Designing a minibinder against Rhizobium UspA

The binder covers a patch of Rhizobium universal stress protein UspA formed mainly by one helix and two loops, where aromatic and aliphatic side chains lie among polar and charged ones. The starting design is a 73-residue minibinder. Every structure and binding verdict here is computed rather than measured.

Target sequence: MYNTVVCAIGRGSRERTQQLITAASMLVAPNGKLHLVHVLDGLASSSAFPDEWDMGVIADVEKTLVRALRSTGTSASVHVREGRPSEGVVALLNEVHADLVVIVSHRDDALEHVFGSVLDHVVRNAPCSIHILRTTA

Starting design: PTPEEVAEEIRRVMERIKRLAAKGELLISPEIAQFIADGVEEFLRSNPSLAELLDLARTLSKVFGVRSRFYNN

The predicted pose of the binder on its target:
Amino acid sequence: MYNTVVCAIGRGSRERTQQLITAASMLVAPNGKLHLVHVLDGLASSSAFPDEWDMGVIADVEKTLVRALRSTGTSASVHVREGRPSEGVVALLNEVHADLVVIVSHRDDALEHVFGSVLDHVVRNAPCSIHILRTTA
Amino acid sequence: PTPEEVAEEIRRVMERIKRLAAKGELLISPEIAQFIADGVEEFLRSNPSLAELLDLARTLSKVFGVRSRFYNN
Repeated sequence: MYNTVVCAIGRGSRERTQQLITAASMLVAPNGKLHLVHVLDGLASSSAFPDEWDMGVIADVEKTLVRALRSTGTSASVHVREGRPSEGVVALLNEVHADLVVIVSHRDDALEHVFGSVLDHVVRNAPCSIHILRTTA
Repeated sequence: PTPEEVAEEIRRVMERIKRLAAKGELLISPEIAQFIADGVEEFLRSNPSLAELLDLARTLSKVFGVRSRFYNN
């Protein structure tokens, strides 16, 4: 069990998000803390998106994660950030002094391309233990 | 690809985003998905360049995890 767990929520269904929260919460020590993080890979990088769309999307995702916590009976801090997902996850790990990061690897999307992206960066750069959850299609 | 072909692909991607949001398969709500779709359509009506269209297609695919036939080039 771990004292400060960060669960990296990726793109995906609300049902899978609840499953991840439940799995990550089981790894938290009785007096430990759980953090959820989702990093939006830059709407603002496109000239098609006004800046306020990013704020609206961020707020909406925050509400979704809060609802998922309520649905699972789980207490956690919610962090929705803009930027590169790999960098944003590692930044939070350092900020909260995490001793575990929980990351999903999708079985159908976990081909070599996926491992050469966000997961690879976190594995190389995380300051803590890593728990990889595998999902099936 | 022509600007018209990329614009049509963007419309298909937005329809898929709206469907996924309605099914609970995205983190965003159906309301936000519709708001984004409306804004995307307004942008498309402004006759954006091919480069702007390809960048929009890429961004939508990255942010929402949906495929675009032009994103992987």

All edits are to the binder. Each design is made from, and compared with, the best so far, called the working design.

1. F35M changes a helix 2 residue that rests against target W53. Is it predicted to improve on the working design? Prediction: No, roughly equal. Methionine also meets W53, suggesting that this contact needs no aromatic ring on the binder. F35 stays.

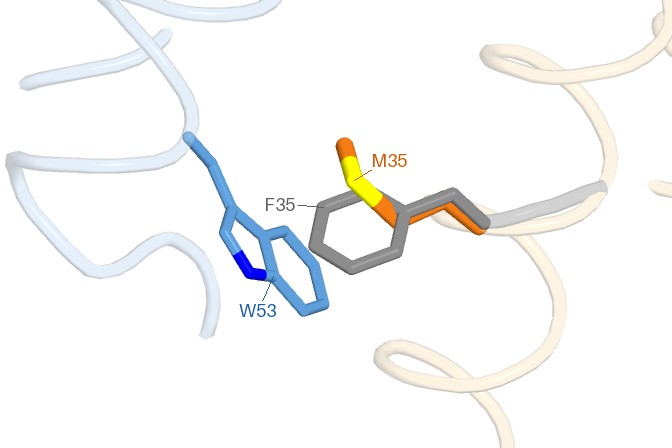
F35M beside target W53, with the old side chain gray, the new one orange and the target blue. Dashes in these pictures mark polar contacts in a single prediction; the text counts only contacts that most of the models share.

2. G65Y replaces a loop glycine that grazes target R11. Tighter or looser binding? Prediction: Much looser. The binder cannot be placed reliably. The loop may need glycine's backbone freedom or lack room for a ring, and G65 stays.

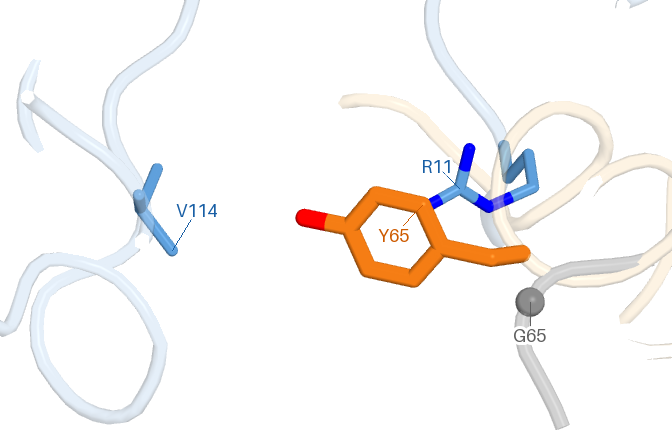
G65Y, laid onto the earlier design's pose, with target R11 and V114.

3. Loop residue L27 nestles against target H38, V61 and T64, its backbone hydrogen-bonding to T64, while F64 in helix 3 brushes target R11 and L43. Should L27F and F64L go into affinity maturation? Prediction: No; together they seem to undermine binding severely. No dependable binding arrangement emerges. Crowding at position 27 is plausible, but the two effects cannot be separated. Both edits are dropped.

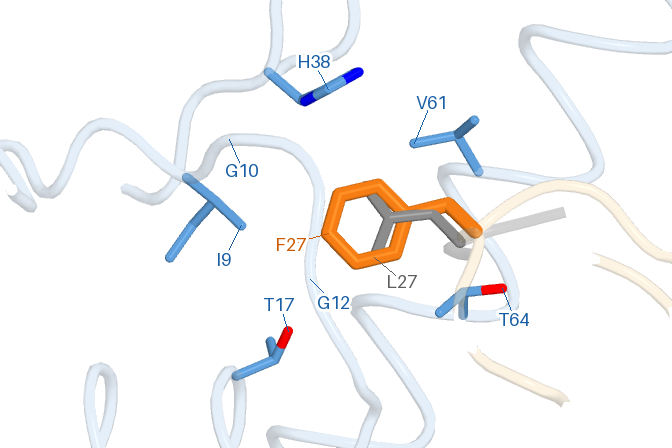
L27F among target I9, G10, G12, T17, H38, V61 and T64.

4. L56 in helix 3 lies against target A48 and F49. True or false: L56F would outperform the working design? Prediction: False, the two would tie. The ring also reaches target W53, but binder T59 loses target L43, perhaps offsetting the gain. L56 stays.

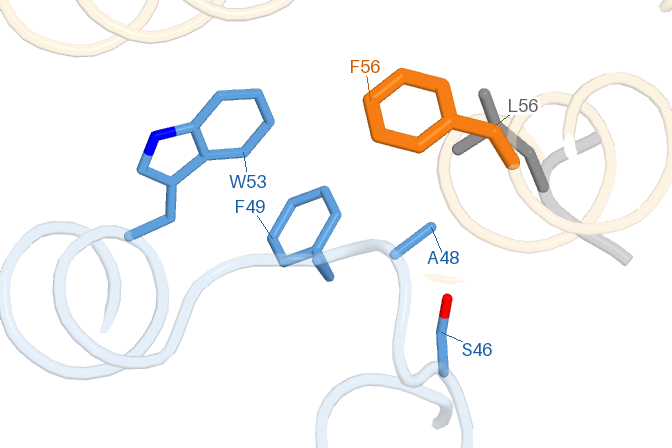
L56F with target S46, A48, F49 and W53.

5. L27W alone enlarges the loop leucine seated against target H38, V61 and T64. Is this an improvement? Prediction: No, a large step backward. The binder's placement becomes uncertain. A site that fits leucine probably cannot hold a broad, rigid ring, and L27 stays.

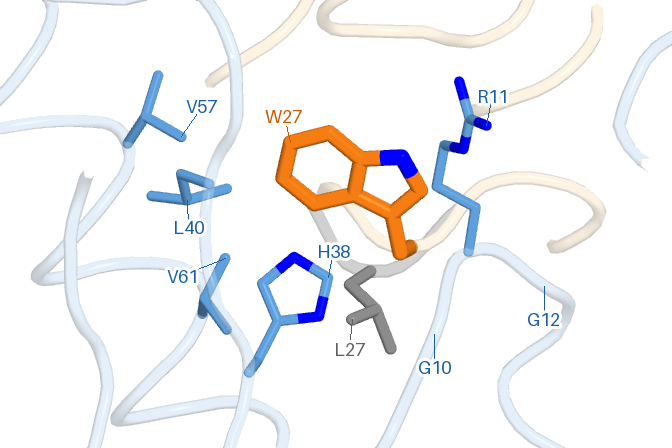
L27W with target G10, R11, G12, H38, L40, V57 and V61.

6. I28V trims a loop residue whose backbone hydrogen-bonds to target R14. Tighter or looser? Prediction: Tighter. That bond persists and binder I32 gains target V57, although binder L56 and T59 lose target F49 and L43, respectively. The smaller side chain may let the binder settle differently, but the contacts offer no clear explanation. V28 joins the working design.

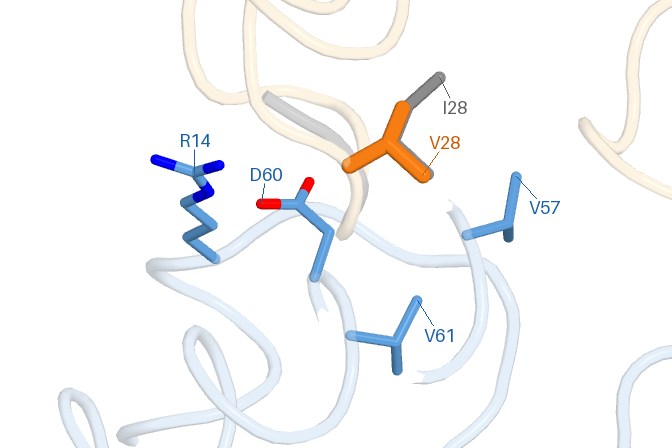
I28V with target R14, V57, D60 and V61.

7. I36 in helix 2 leans on target W53, and D55 in helix 3 hydrogen-bonds to target S46. Should I36E and D55E go forward? Prediction: No; the pair seems to weaken binding greatly. No reliable complex forms. Burying a charge against W53 is a likely cost, though the longer acid at 55 could also matter. Neither is kept.

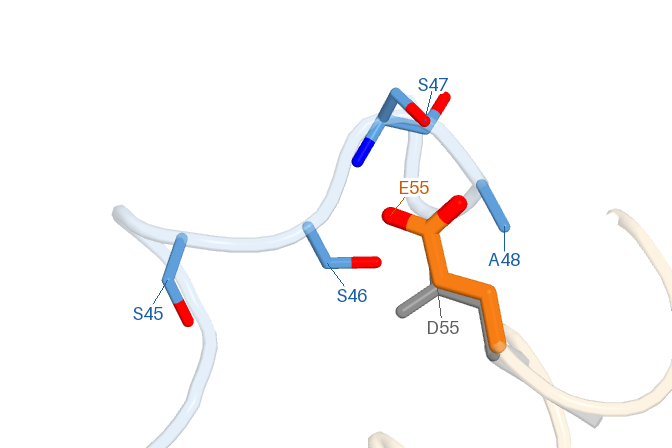
D55E, laid onto the earlier design's pose, with target S45, S46, S47 and A48.

8. T59 in helix 3 hydrogen-bonds to target S46 and sits against S46 and F49. True or false: T59A would beat the working design? Prediction: False, it would underperform. Alanine only skims target G42, S46 and F49, and losing the hydrogen-bonding hydroxyl probably hurts. T59 stays.

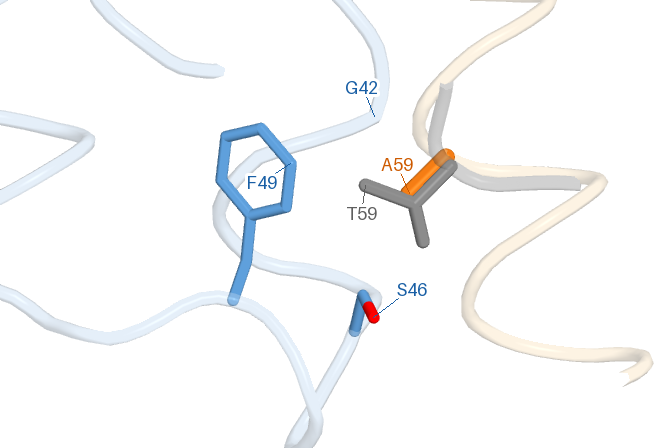
T59A with target G42, S46 and F49.

9. Loop residue S29 hydrogen-bonds to target D60 through both backbone and side chain, while F64 in helix 3 lightly touches target R11 and F49. Do S29Q and F64M together improve the working design? Prediction: No, a major step backward. The binder finds no trustworthy position. Glutamine may be too long to reproduce serine's paired bonds, but F64M could share the blame. Both are discarded.

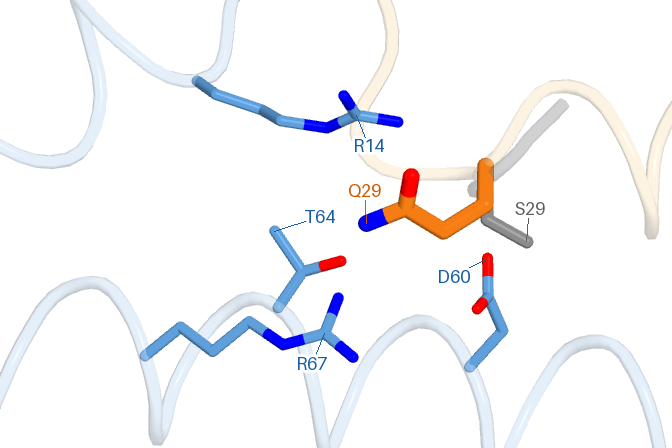
S29Q with target R14, D60, T64 and R67.

10. V28D puts an acid at the loop position whose backbone bonds to target R14. Tighter or looser? Prediction: Neither, really. The bond survives, although the charge sits near the like-charged target D60. Binder L26 and L27 lose their R14 bonds, L27 trades target V61 for I9 and T17, and binder I36 gains target V57. These shifts may cancel out. V28 stays.

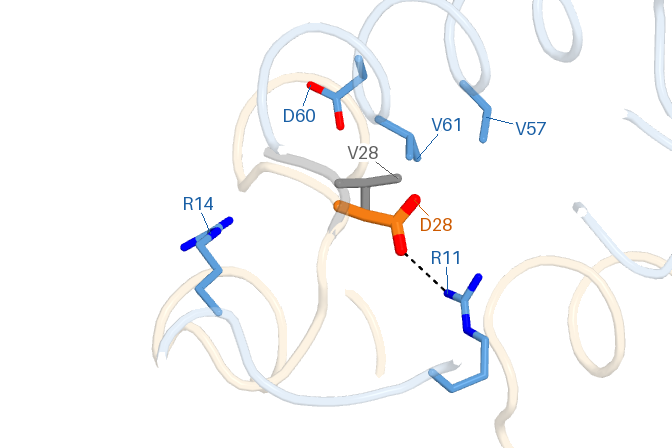
V28D with target R11, R14, V57, D60 and V61.

11. In helix 2, I32 presses against target G56, V57 and D60, while G39 scarcely reaches target W53. Should I32M and G39I go into affinity maturation? Prediction: Yes; together they seem to boost binding. M32 keeps the same partners, and I39 meets target F49 and P50. Binder I36, V40 and L56 gain F49, while F35, I36 and V40 lose target W53. Fuller burial of F49 may explain the gain, though neither edit can be credited alone. Both are carried forward.

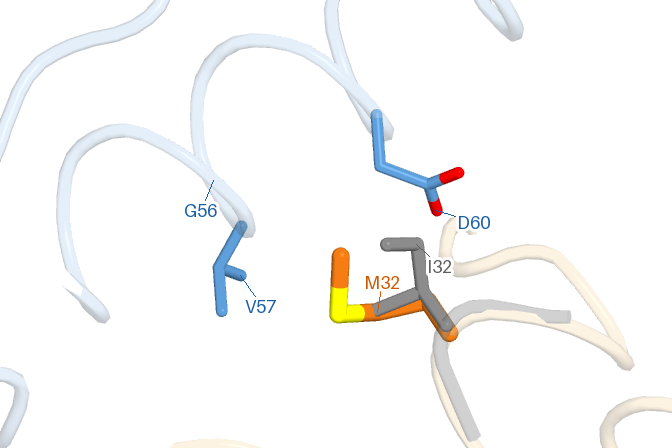
I32M with target G56, V57 and D60.

12. A51 in helix 3 has no lasting contact with the target. True or false: A51E would outperform the working design? Prediction: False, they would be about level. Glutamate finds no steady partner either, presumably facing solvent. A51 stays.

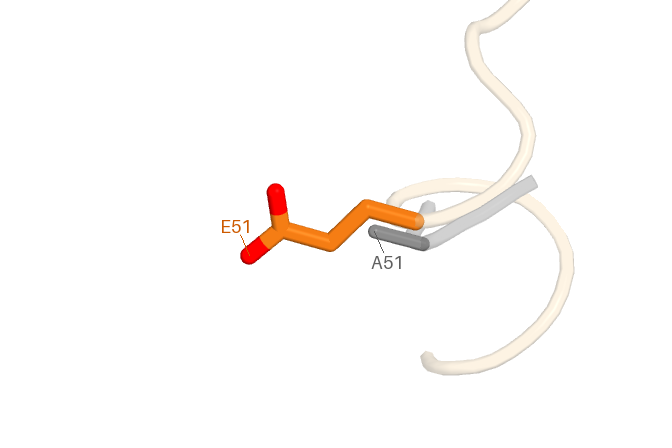
A51E, with no target residue close enough to draw.

13. V28T alters a loop residue now grazing target V57, D60 and V61, and M32N alters the helix 2 residue covering target G56, V57 and D60. Is the pair an improvement? Prediction: No, a step backward. The T28 backbone bonds to target R14 and binder T59 gains target W53, but N32 retains only D60. Lost nonpolar contact at 32 is a plausible cause, though neither edit is tested alone. Both are dropped.

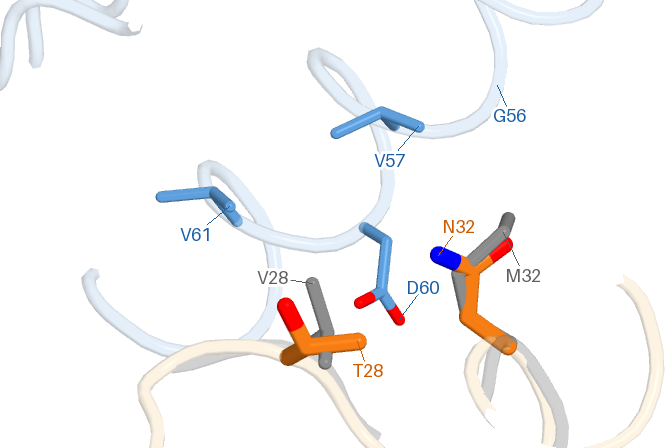
M32N and V28T with target G56, V57, D60 and V61.

14. E25M removes a loop charge that brushes target G12 and S13. Tighter or looser? Prediction: Neither, really. Methionine touches the same residues just as lightly, so this side chain probably contributes little. E25 stays.

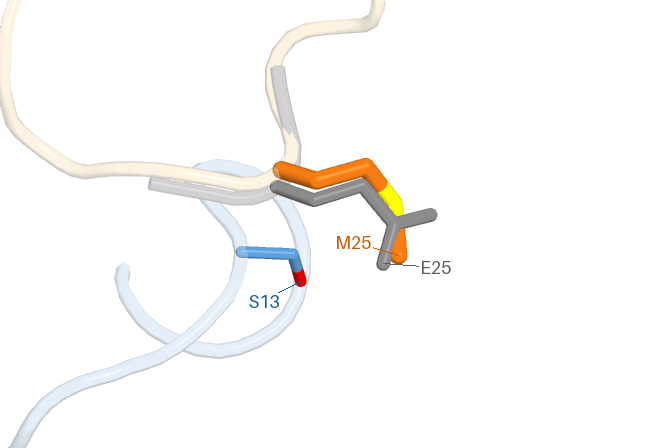
E25M beside target S13.

15. F64 in helix 3 now makes only glancing contact with target R11. Should F64W go forward? Prediction: No; it seems to undermine binding. Tryptophan reaches target R11, W53 and V57, all faintly. Its bulk may disturb nearby packing without adding a snug contact. F64 stays.

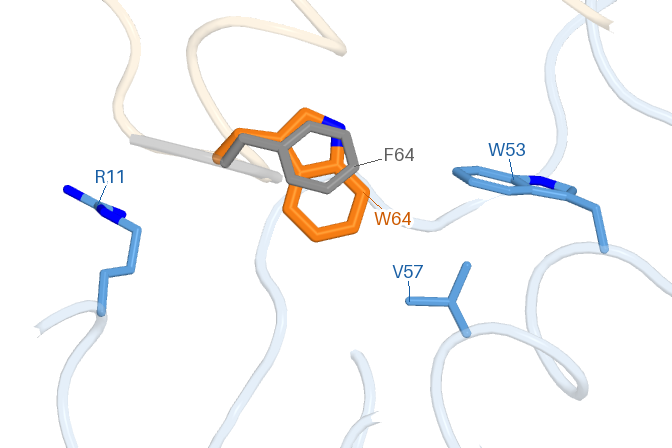
F64W with target R11, W53 and V57.

16. T59 in helix 3 now only skims target G42, S46, F49 and W53. True or false: T59Q would outperform the working design? Prediction: True, it would. Glutamine hydrogen-bonds to target S46 and the backbones of G42 and A44, and rests against F49. Binder E52 gains a bond to target S47 and binder I36 regains target W53, while binder I39 loses target P50. The longer amide probably reaches loop groups that threonine cannot. Q59 is kept.

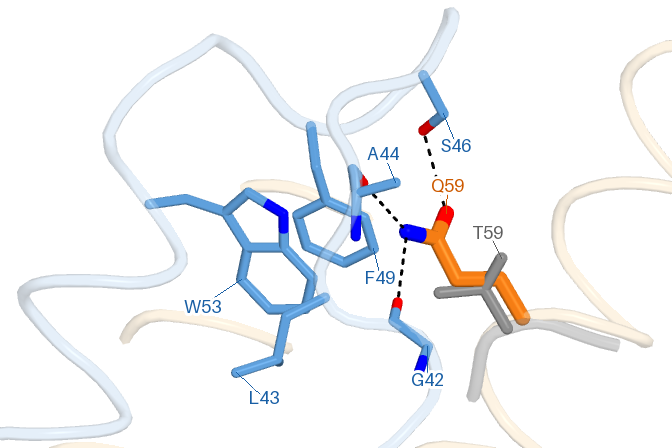
T59Q with target G42, L43, A44, S46, F49 and W53.

The best design overall is design 16, which carries I28V, I32M, G39I and T59Q. It is predicted to bind far better than the start, with a confidently modelled interface.

Final design: PTPEEVAEEIRRVMERIKRLAAKGELLVSPEMAQFIADIVEEFLRSNPSLAELLDLARQLSKVFGVRSRFYNN

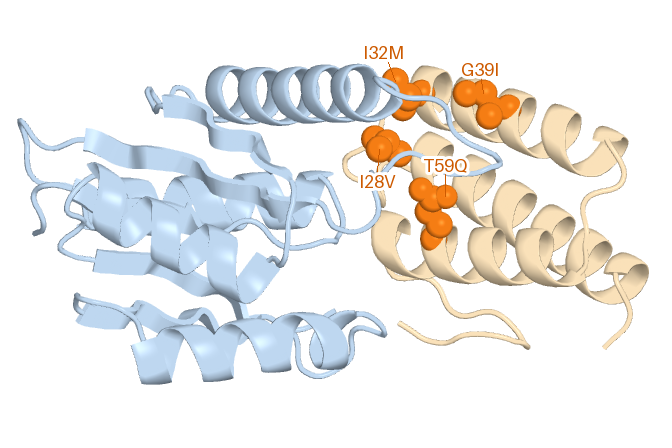
The whole final complex, with the target pale blue, the binder pale orange and side chains that differ from the start as orange spheres.

What does this target want from a binder? The predictions favor a binder loop, positions 24 to 29, whose backbone hydrogen-bonds to target R14, D60 and T64. Its preferred side chains are modest in size: leucine at 27 against target H38 and V61, valine rather than isoleucine at 28, and serine at 29 bonding to target D60.

They also favor nonpolar cover for target F49 and W53, supplied by binder I36, I39, V40, L56, L60 and V63, with M32 lying along the target helix. M32 and I39 are supported only as a pair. At binder position 59, the preference is for a side chain that hydrogen-bonds into the target loop from G42 to S46, with glutamine the best of those tried.

The predictions argue against tryptophan at binder positions 27 or 64, tyrosine in place of G65, and alanine at 59. Phenylalanine at 27, glutamine at 29, asparagine at 32 and glutamate at 36 are also suspect, though each appears only alongside another edit.